# Redesigning an antibody interface against a BrnT family toxin

The target is a BrnT family toxin from an unclassified Sphingobium: MRIEYDPSKRQKTLDARGLDFESIVMMFDRFHLIRTDERKDYGEVRYIMLGLLDERPVICVWTPRGDAIRVISMRIADDDEREIYWRELDRSR

The starting antibody Fv, numbered sequentially along its heavy (H:) and light (L:) chains: VH: EVQLVESGGGLVQPGGSLRLSCAASEFPISLFAMSWVRQAPGKGLEWVSVILVDGKTYYADSVKGRFTISRDSSKNTLYLQMNSLRAEDTAVYYCARQDFFPFLDYWGQGTLVTVSS VL: DIQMTQPPSPLFASVGDRVTITCRASQSIKRDLAWYQQKPGKAPKLLIYKANKLDSGVPSRFSGSGSETEFTLTISSLQPDDFATYYCQQDLDYPFTFGQGTKVEIK

Every structure here, and every verdict on whether a change helps binding, is computed rather than measured.

## Charges along the interface

The first mutant combines L:K50E and L:F96S. L:Lys50 forms a salt bridge with the target's Glu83, rests against Asp80 and lies near the like-charged Arg87, while L:Phe96 packs on Arg91. Computed against the starting design, the pair is strongly negative for binding. No reliable bound structure emerges. A glutamate facing acidic residues and the loss of an aromatic ring are both plausible causes.

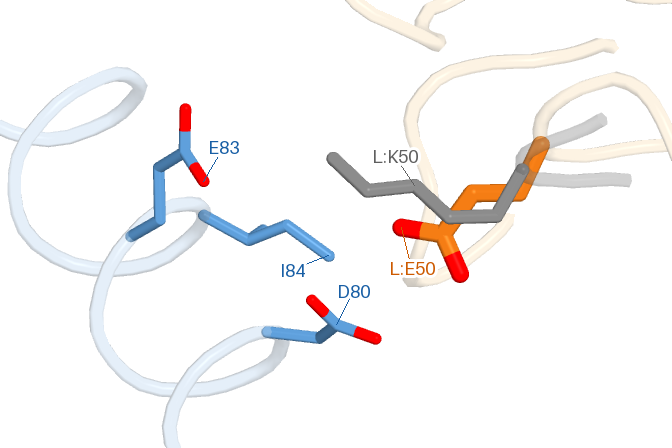
L:K50E beside Asp80, Glu83 and Ile84, with the old side chain gray, the new one orange and target residues blue. In every panel, a dashed line is a polar contact in that particular model; the text follows the consensus of the predictions, so the two can differ.

Next come H:D99W and L:D32E. H:Asp99 makes a salt bridge with the target's Arg35, and L:Asp32 makes one with Arg87 while sitting close to Glu83. Carrying both changes, the binder is predicted to bind far more weakly than the incumbent, still the starting design. Again the model finds no convincing pose. Tryptophan cannot keep a salt bridge and glutamate shifts a charge outward, but their effects cannot be separated.

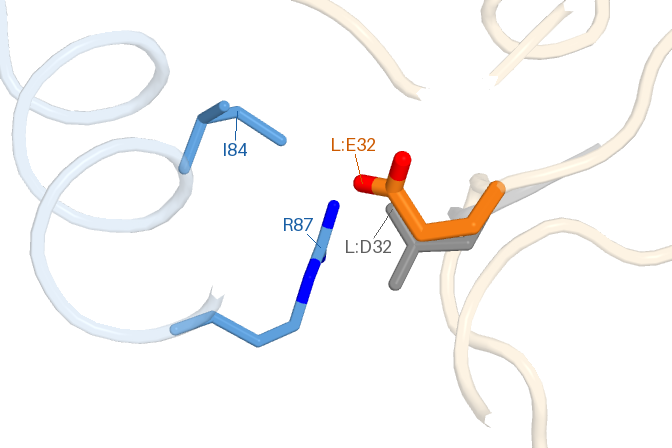
L:D32E beside the target's Ile84 and Arg87.

## The target's tail

L:D93Y replaces an aspartate that pairs with the target's Arg91. Predicted affinity is diminished versus the incumbent. The tyrosine only grazes Arg91, and H:Leu52 loses its contact with that arginine too. Giving up the charge pair probably costs more than the ring returns.

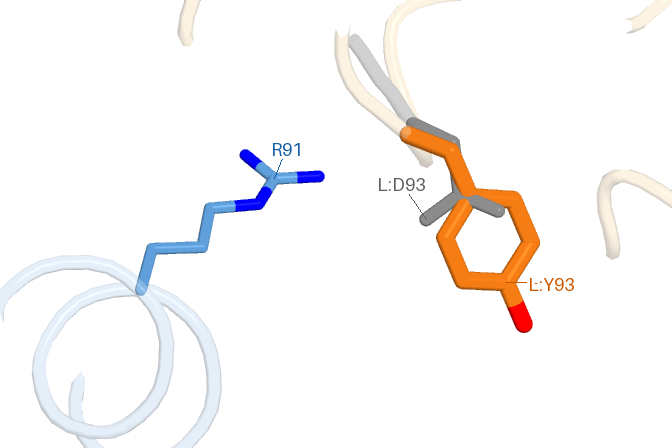
L:D93Y beside the target's Arg91.

H:D54N alters a CDR-H2 aspartate that lies against the target's Ser92. The direction of predicted binding is upward, and this mutant becomes the incumbent. Asparagine hydrogen-bonds to the Ser92 backbone. Its amide can donate a hydrogen bond where a carboxylate cannot, which may explain the gain.

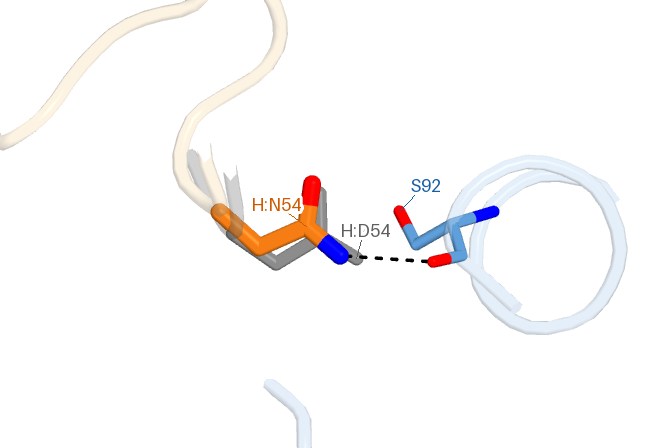
H:D54N beside the target's Ser92.

## The strand face and the neighboring helix

H:L31Y swaps a CDR-H1 leucine that touches the target's Ile34 and Tyr47. Computed against the incumbent, it is positive for binding and is carried forward. Tyrosine keeps those contacts and also reaches Trp62, suggesting that a broad ring covers this hydrophobic patch more fully.

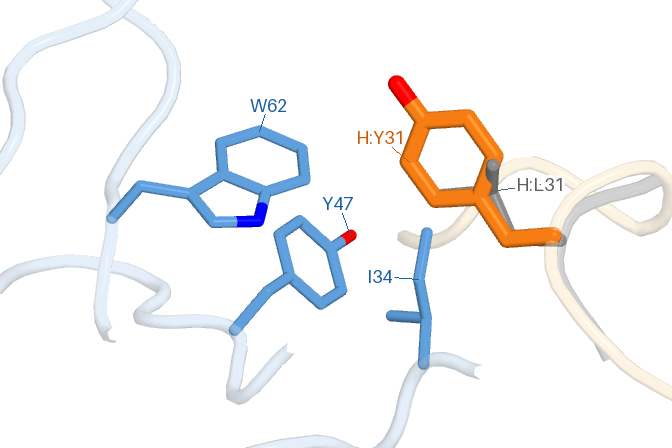
H:L31Y beside the target's Ile34, Tyr47 and Trp62.

H:F101L changes a CDR-H3 ring that rests on the target's Arg35, Asp80 and Ile84. The modelled interaction roughly matches that of the incumbent, which stays. Leucine merely brushes Arg35 and Ile84, so the ring's packing seems dispensable.

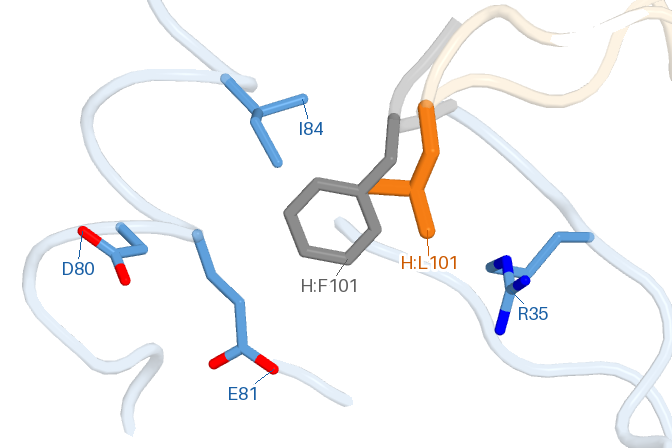
H:F101L beside the target's Arg35, Asp80, Glu81 and Ile84.

H:F32S replaces a phenylalanine lying across the target's Ile34, Arg35 and Tyr47. Predicted affinity falls below the incumbent's. Serine hardly reaches Ile34, and H:Phe100 loses hold of that residue as well. H:Pro28 picks up Tyr47, but this apparently cannot replace the ring's coverage.

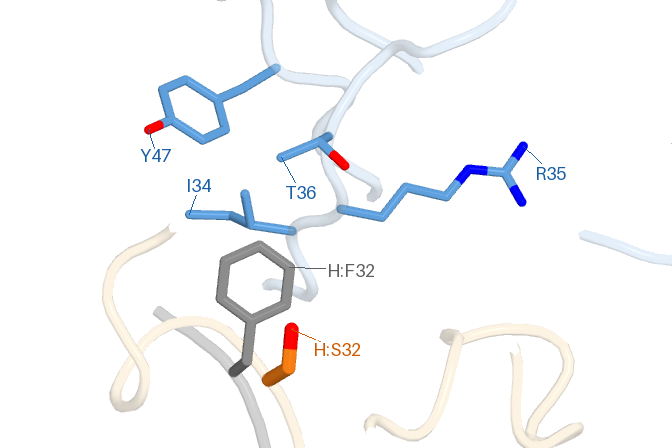
H:F32S beside the target's Ile34, Arg35, Thr36 and Tyr47.

## CDR-H1 and CDR-H2 together

H:Y31K arrives with H:Y58W. H:Tyr31 covers the target's Ile34, Tyr47 and Trp62, and H:Tyr58 hydrogen-bonds to the Arg91 backbone. Predicted binding moves downward. The lysine finds no lasting contact, and the tryptophan, lacking tyrosine's hydroxyl, only skims Arg91. Either loss could be responsible.

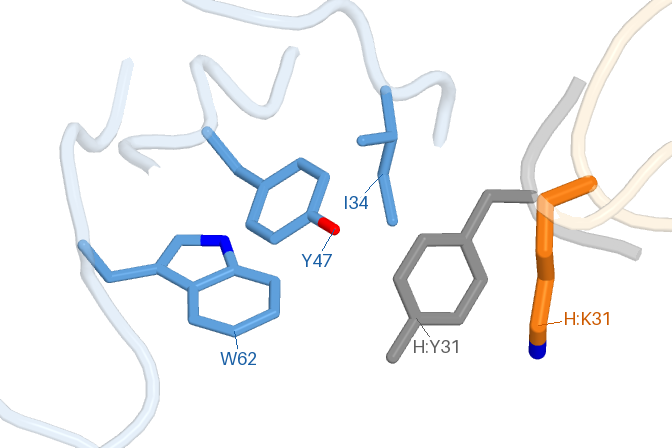
H:Y31K beside the target's Ile34, Tyr47 and Trp62.

H:Y31N and H:N54Q change that same H:Tyr31 and the asparagine bonded to the target's Ser92 backbone. Computed against the incumbent, the pair is negative for binding. H:Asn31 scarcely touches Ile34, while the longer H:Gln54 lies against the target's Phe31 and Ser92 without the hydrogen bond. Both earlier gains seem to be undone, though the share of each is unknown.

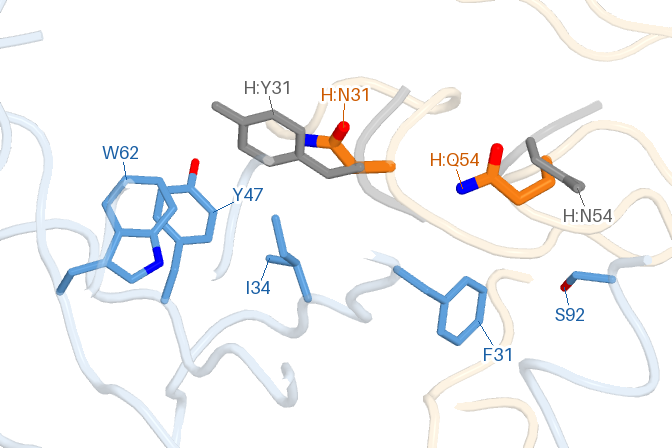
H:N54Q and H:Y31N with the target's Phe31, Ile34, Tyr47, Trp62 and Ser92.

## CDR-H3 and CDR-L3 at the helix

H:F101L returns, now with L:D91T. H:Phe101 contacts the target's Arg35, Asp80 and Ile84, whereas L:Asp91 sits at the fringe of Arg87 and Arg91. Carrying both changes, the binder forms a stronger predicted interaction and becomes the incumbent. H:Leu101 packs on Arg35, and neighboring H:Phe100 gains Ile84 and a backbone hydrogen bond to Arg87. Since H:F101L alone was neutral, L:D91T seems to matter, by itself or in partnership. Threonine hardly touches the target, so its effect may be indirect.

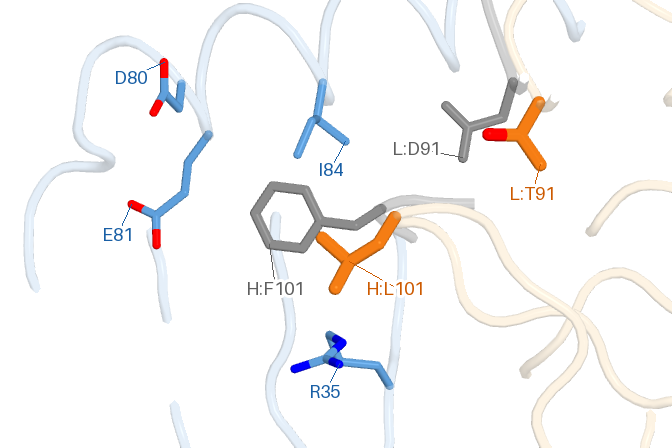
H:F101L and L:D91T with the target's Arg35, Asp80, Glu81 and Ile84.

L:D93E lengthens an aspartate that by now has only a glancing contact with the target's Arg91. Predicted affinity is retained, and the incumbent stays. Glutamate is just as peripheral and keeps the charge, which probably explains the indifference.

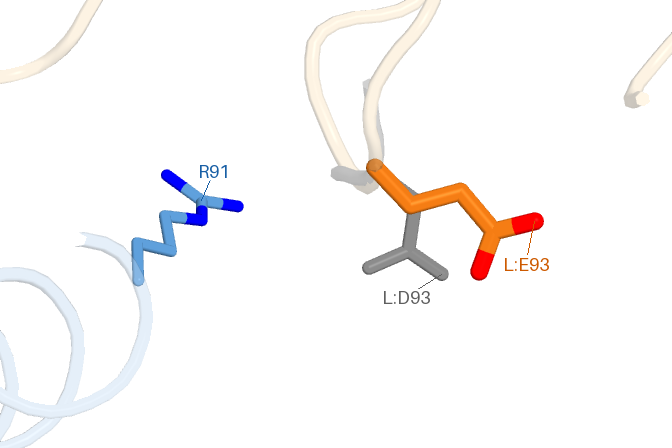
L:D93E beside the target's Arg91.

## Hydrophobic contacts of the heavy chain

H:Y31V puts a small, branched side chain where tyrosine spans the target's Ile34, Tyr47 and Trp62. Predicted binding heads sharply downward. There is no trustworthy pose to inspect, but valine is presumably too short to cover the patch.

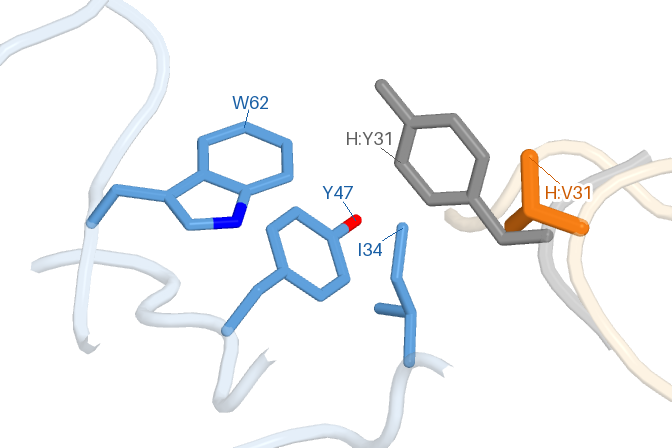
H:Y31V beside the target's Ile34, Tyr47 and Trp62.

H:F100Y adds a hydroxyl to the ring nestled among the target's Leu33, Ile34, Arg35, Leu50 and Ile84. Computed against the incumbent, it is flat for binding and is not adopted. Tyrosine keeps the same packing and the backbone bond to Arg87. The ring appears to do the work, with the hydroxyl simply tolerated.

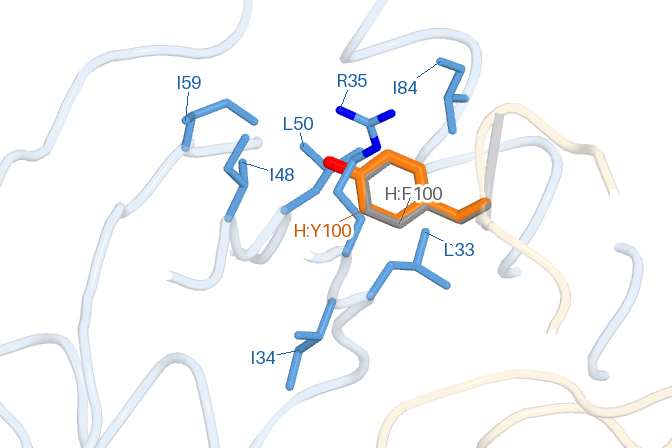
H:F100Y among the target's Leu33, Ile34, Arg35, Ile48, Leu50, Ile59 and Ile84.

H:Y31L restores the original leucine in place of the tyrosine on the target's Ile34, Tyr47 and Trp62. The modelled interaction is much weaker than the incumbent's. Leucine touches Ile34 and Trp62 but misses Tyr47, and H:Phe100 loses its bond to Arg87. New polar contacts from the light chain do not compensate. In either background, leucine seems unable to span the patch as tyrosine does.

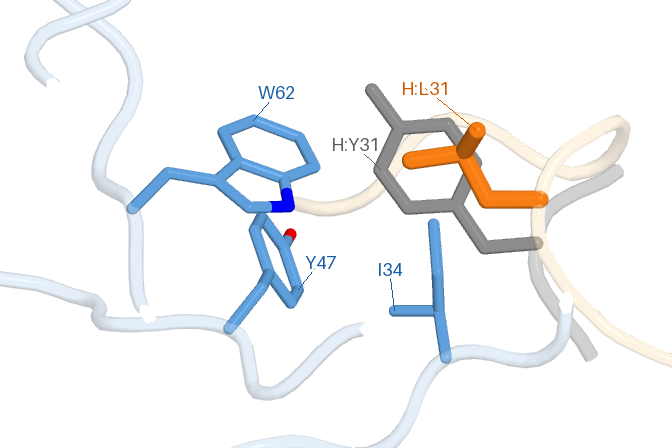
H:Y31L beside the target's Ile34, Tyr47 and Trp62.

H:F100V shrinks the residue that contacts the target's Leu33, Ile34, Arg35, Leu50 and Ile84. Predicted affinity is diminished. Valine holds only Leu33 and Ile84, the Arg87 bond disappears, and H:Asp99 and H:Leu101 stop packing on Arg35. The site probably needs a ring's bulk.

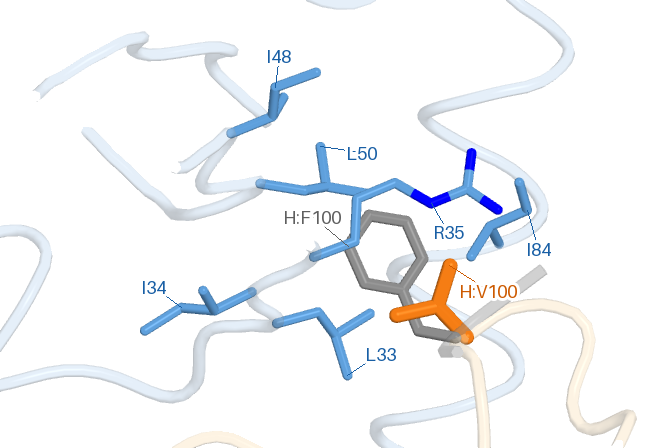
H:F100V among the target's Leu33, Ile34, Arg35, Ile48, Leu50 and Ile84.

## The light chain at Arg91

L:F96Y modifies the ring that lies against the target's Arg91. Predicted binding moves in neither direction, so the incumbent stands. Tyrosine hydrogen-bonds to Arg91, but H:Phe100 loses its backbone bond to Arg87, and the two effects may cancel.

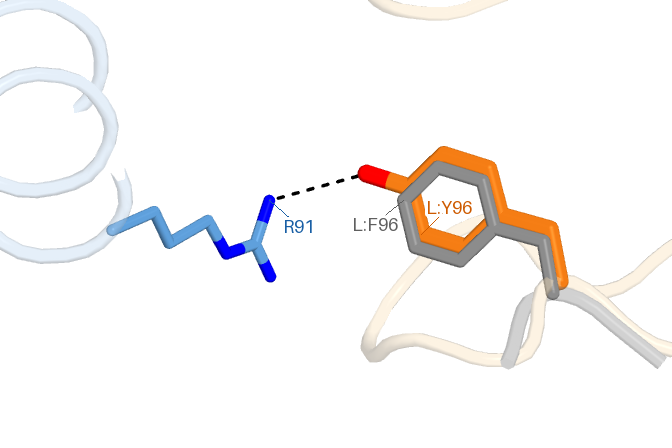
L:F96Y beside the target's Arg91.

## What this target wants

The best design carries H:L31Y, H:D54N, H:F101L and L:D91T. It is predicted to bind far better than the starting antibody, with a confidently modelled interface.

Its sequence: VH: EVQLVESGGGLVQPGGSLRLSCAASEFPISYFAMSWVRQAPGKGLEWVSVILVNGKTYYADSVKGRFTISRDSSKNTLYLQMNSLRAEDTAVYYCARQDFLPFLDYWGQGTLVTVSS VL: DIQMTQPPSPLFASVGDRVTITCRASQSIKRDLAWYQQKPGKAPKLLIYKANKLDSGVPSRFSGSGSETEFTLTISSLQPDDFATYYCQQTLDYPFTFGQGTKVEIK

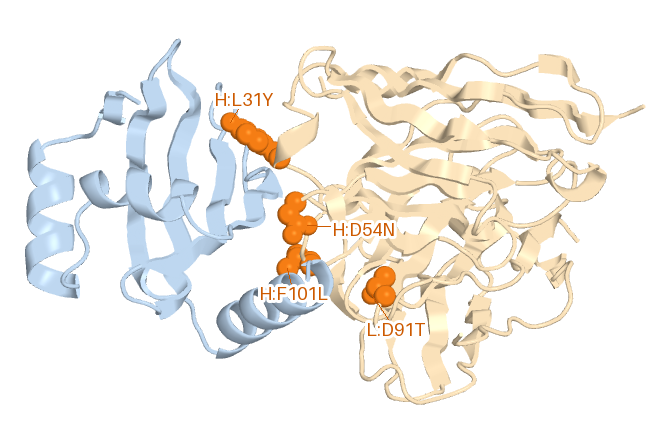
The final complex, with the target pale blue, the binder pale orange and side chains that differ from the start as orange spheres.

The predictions favor aromatic rings on the target's strand face: H:Tyr31 across Ile34, Tyr47 and Trp62, H:Phe32 over Arg35 and Tyr47, and phenylalanine or tyrosine at H:100, reaching from Leu33 and Leu50 to Ile84. H:101 needs no ring, and leucine there does well alongside L:Thr91.

At the target's tail, they favor asparagine at H:54 for the Ser92 backbone, and accept either acid at L:93 and either phenylalanine or tyrosine at L:96 near Arg91. The best model also keeps H:Tyr58 bonded to the Arg91 backbone, H:Asp99 paired with Arg35 and H:Arg97 paired with Glu38, though none was changed on its own.

The predictions argue against smaller side chains at H:31, H:32 and H:100, and against trading the L:93 acid for tyrosine. Reversing the charge at L:50 or removing it at H:99 also looks risky, although that evidence comes only from paired changes.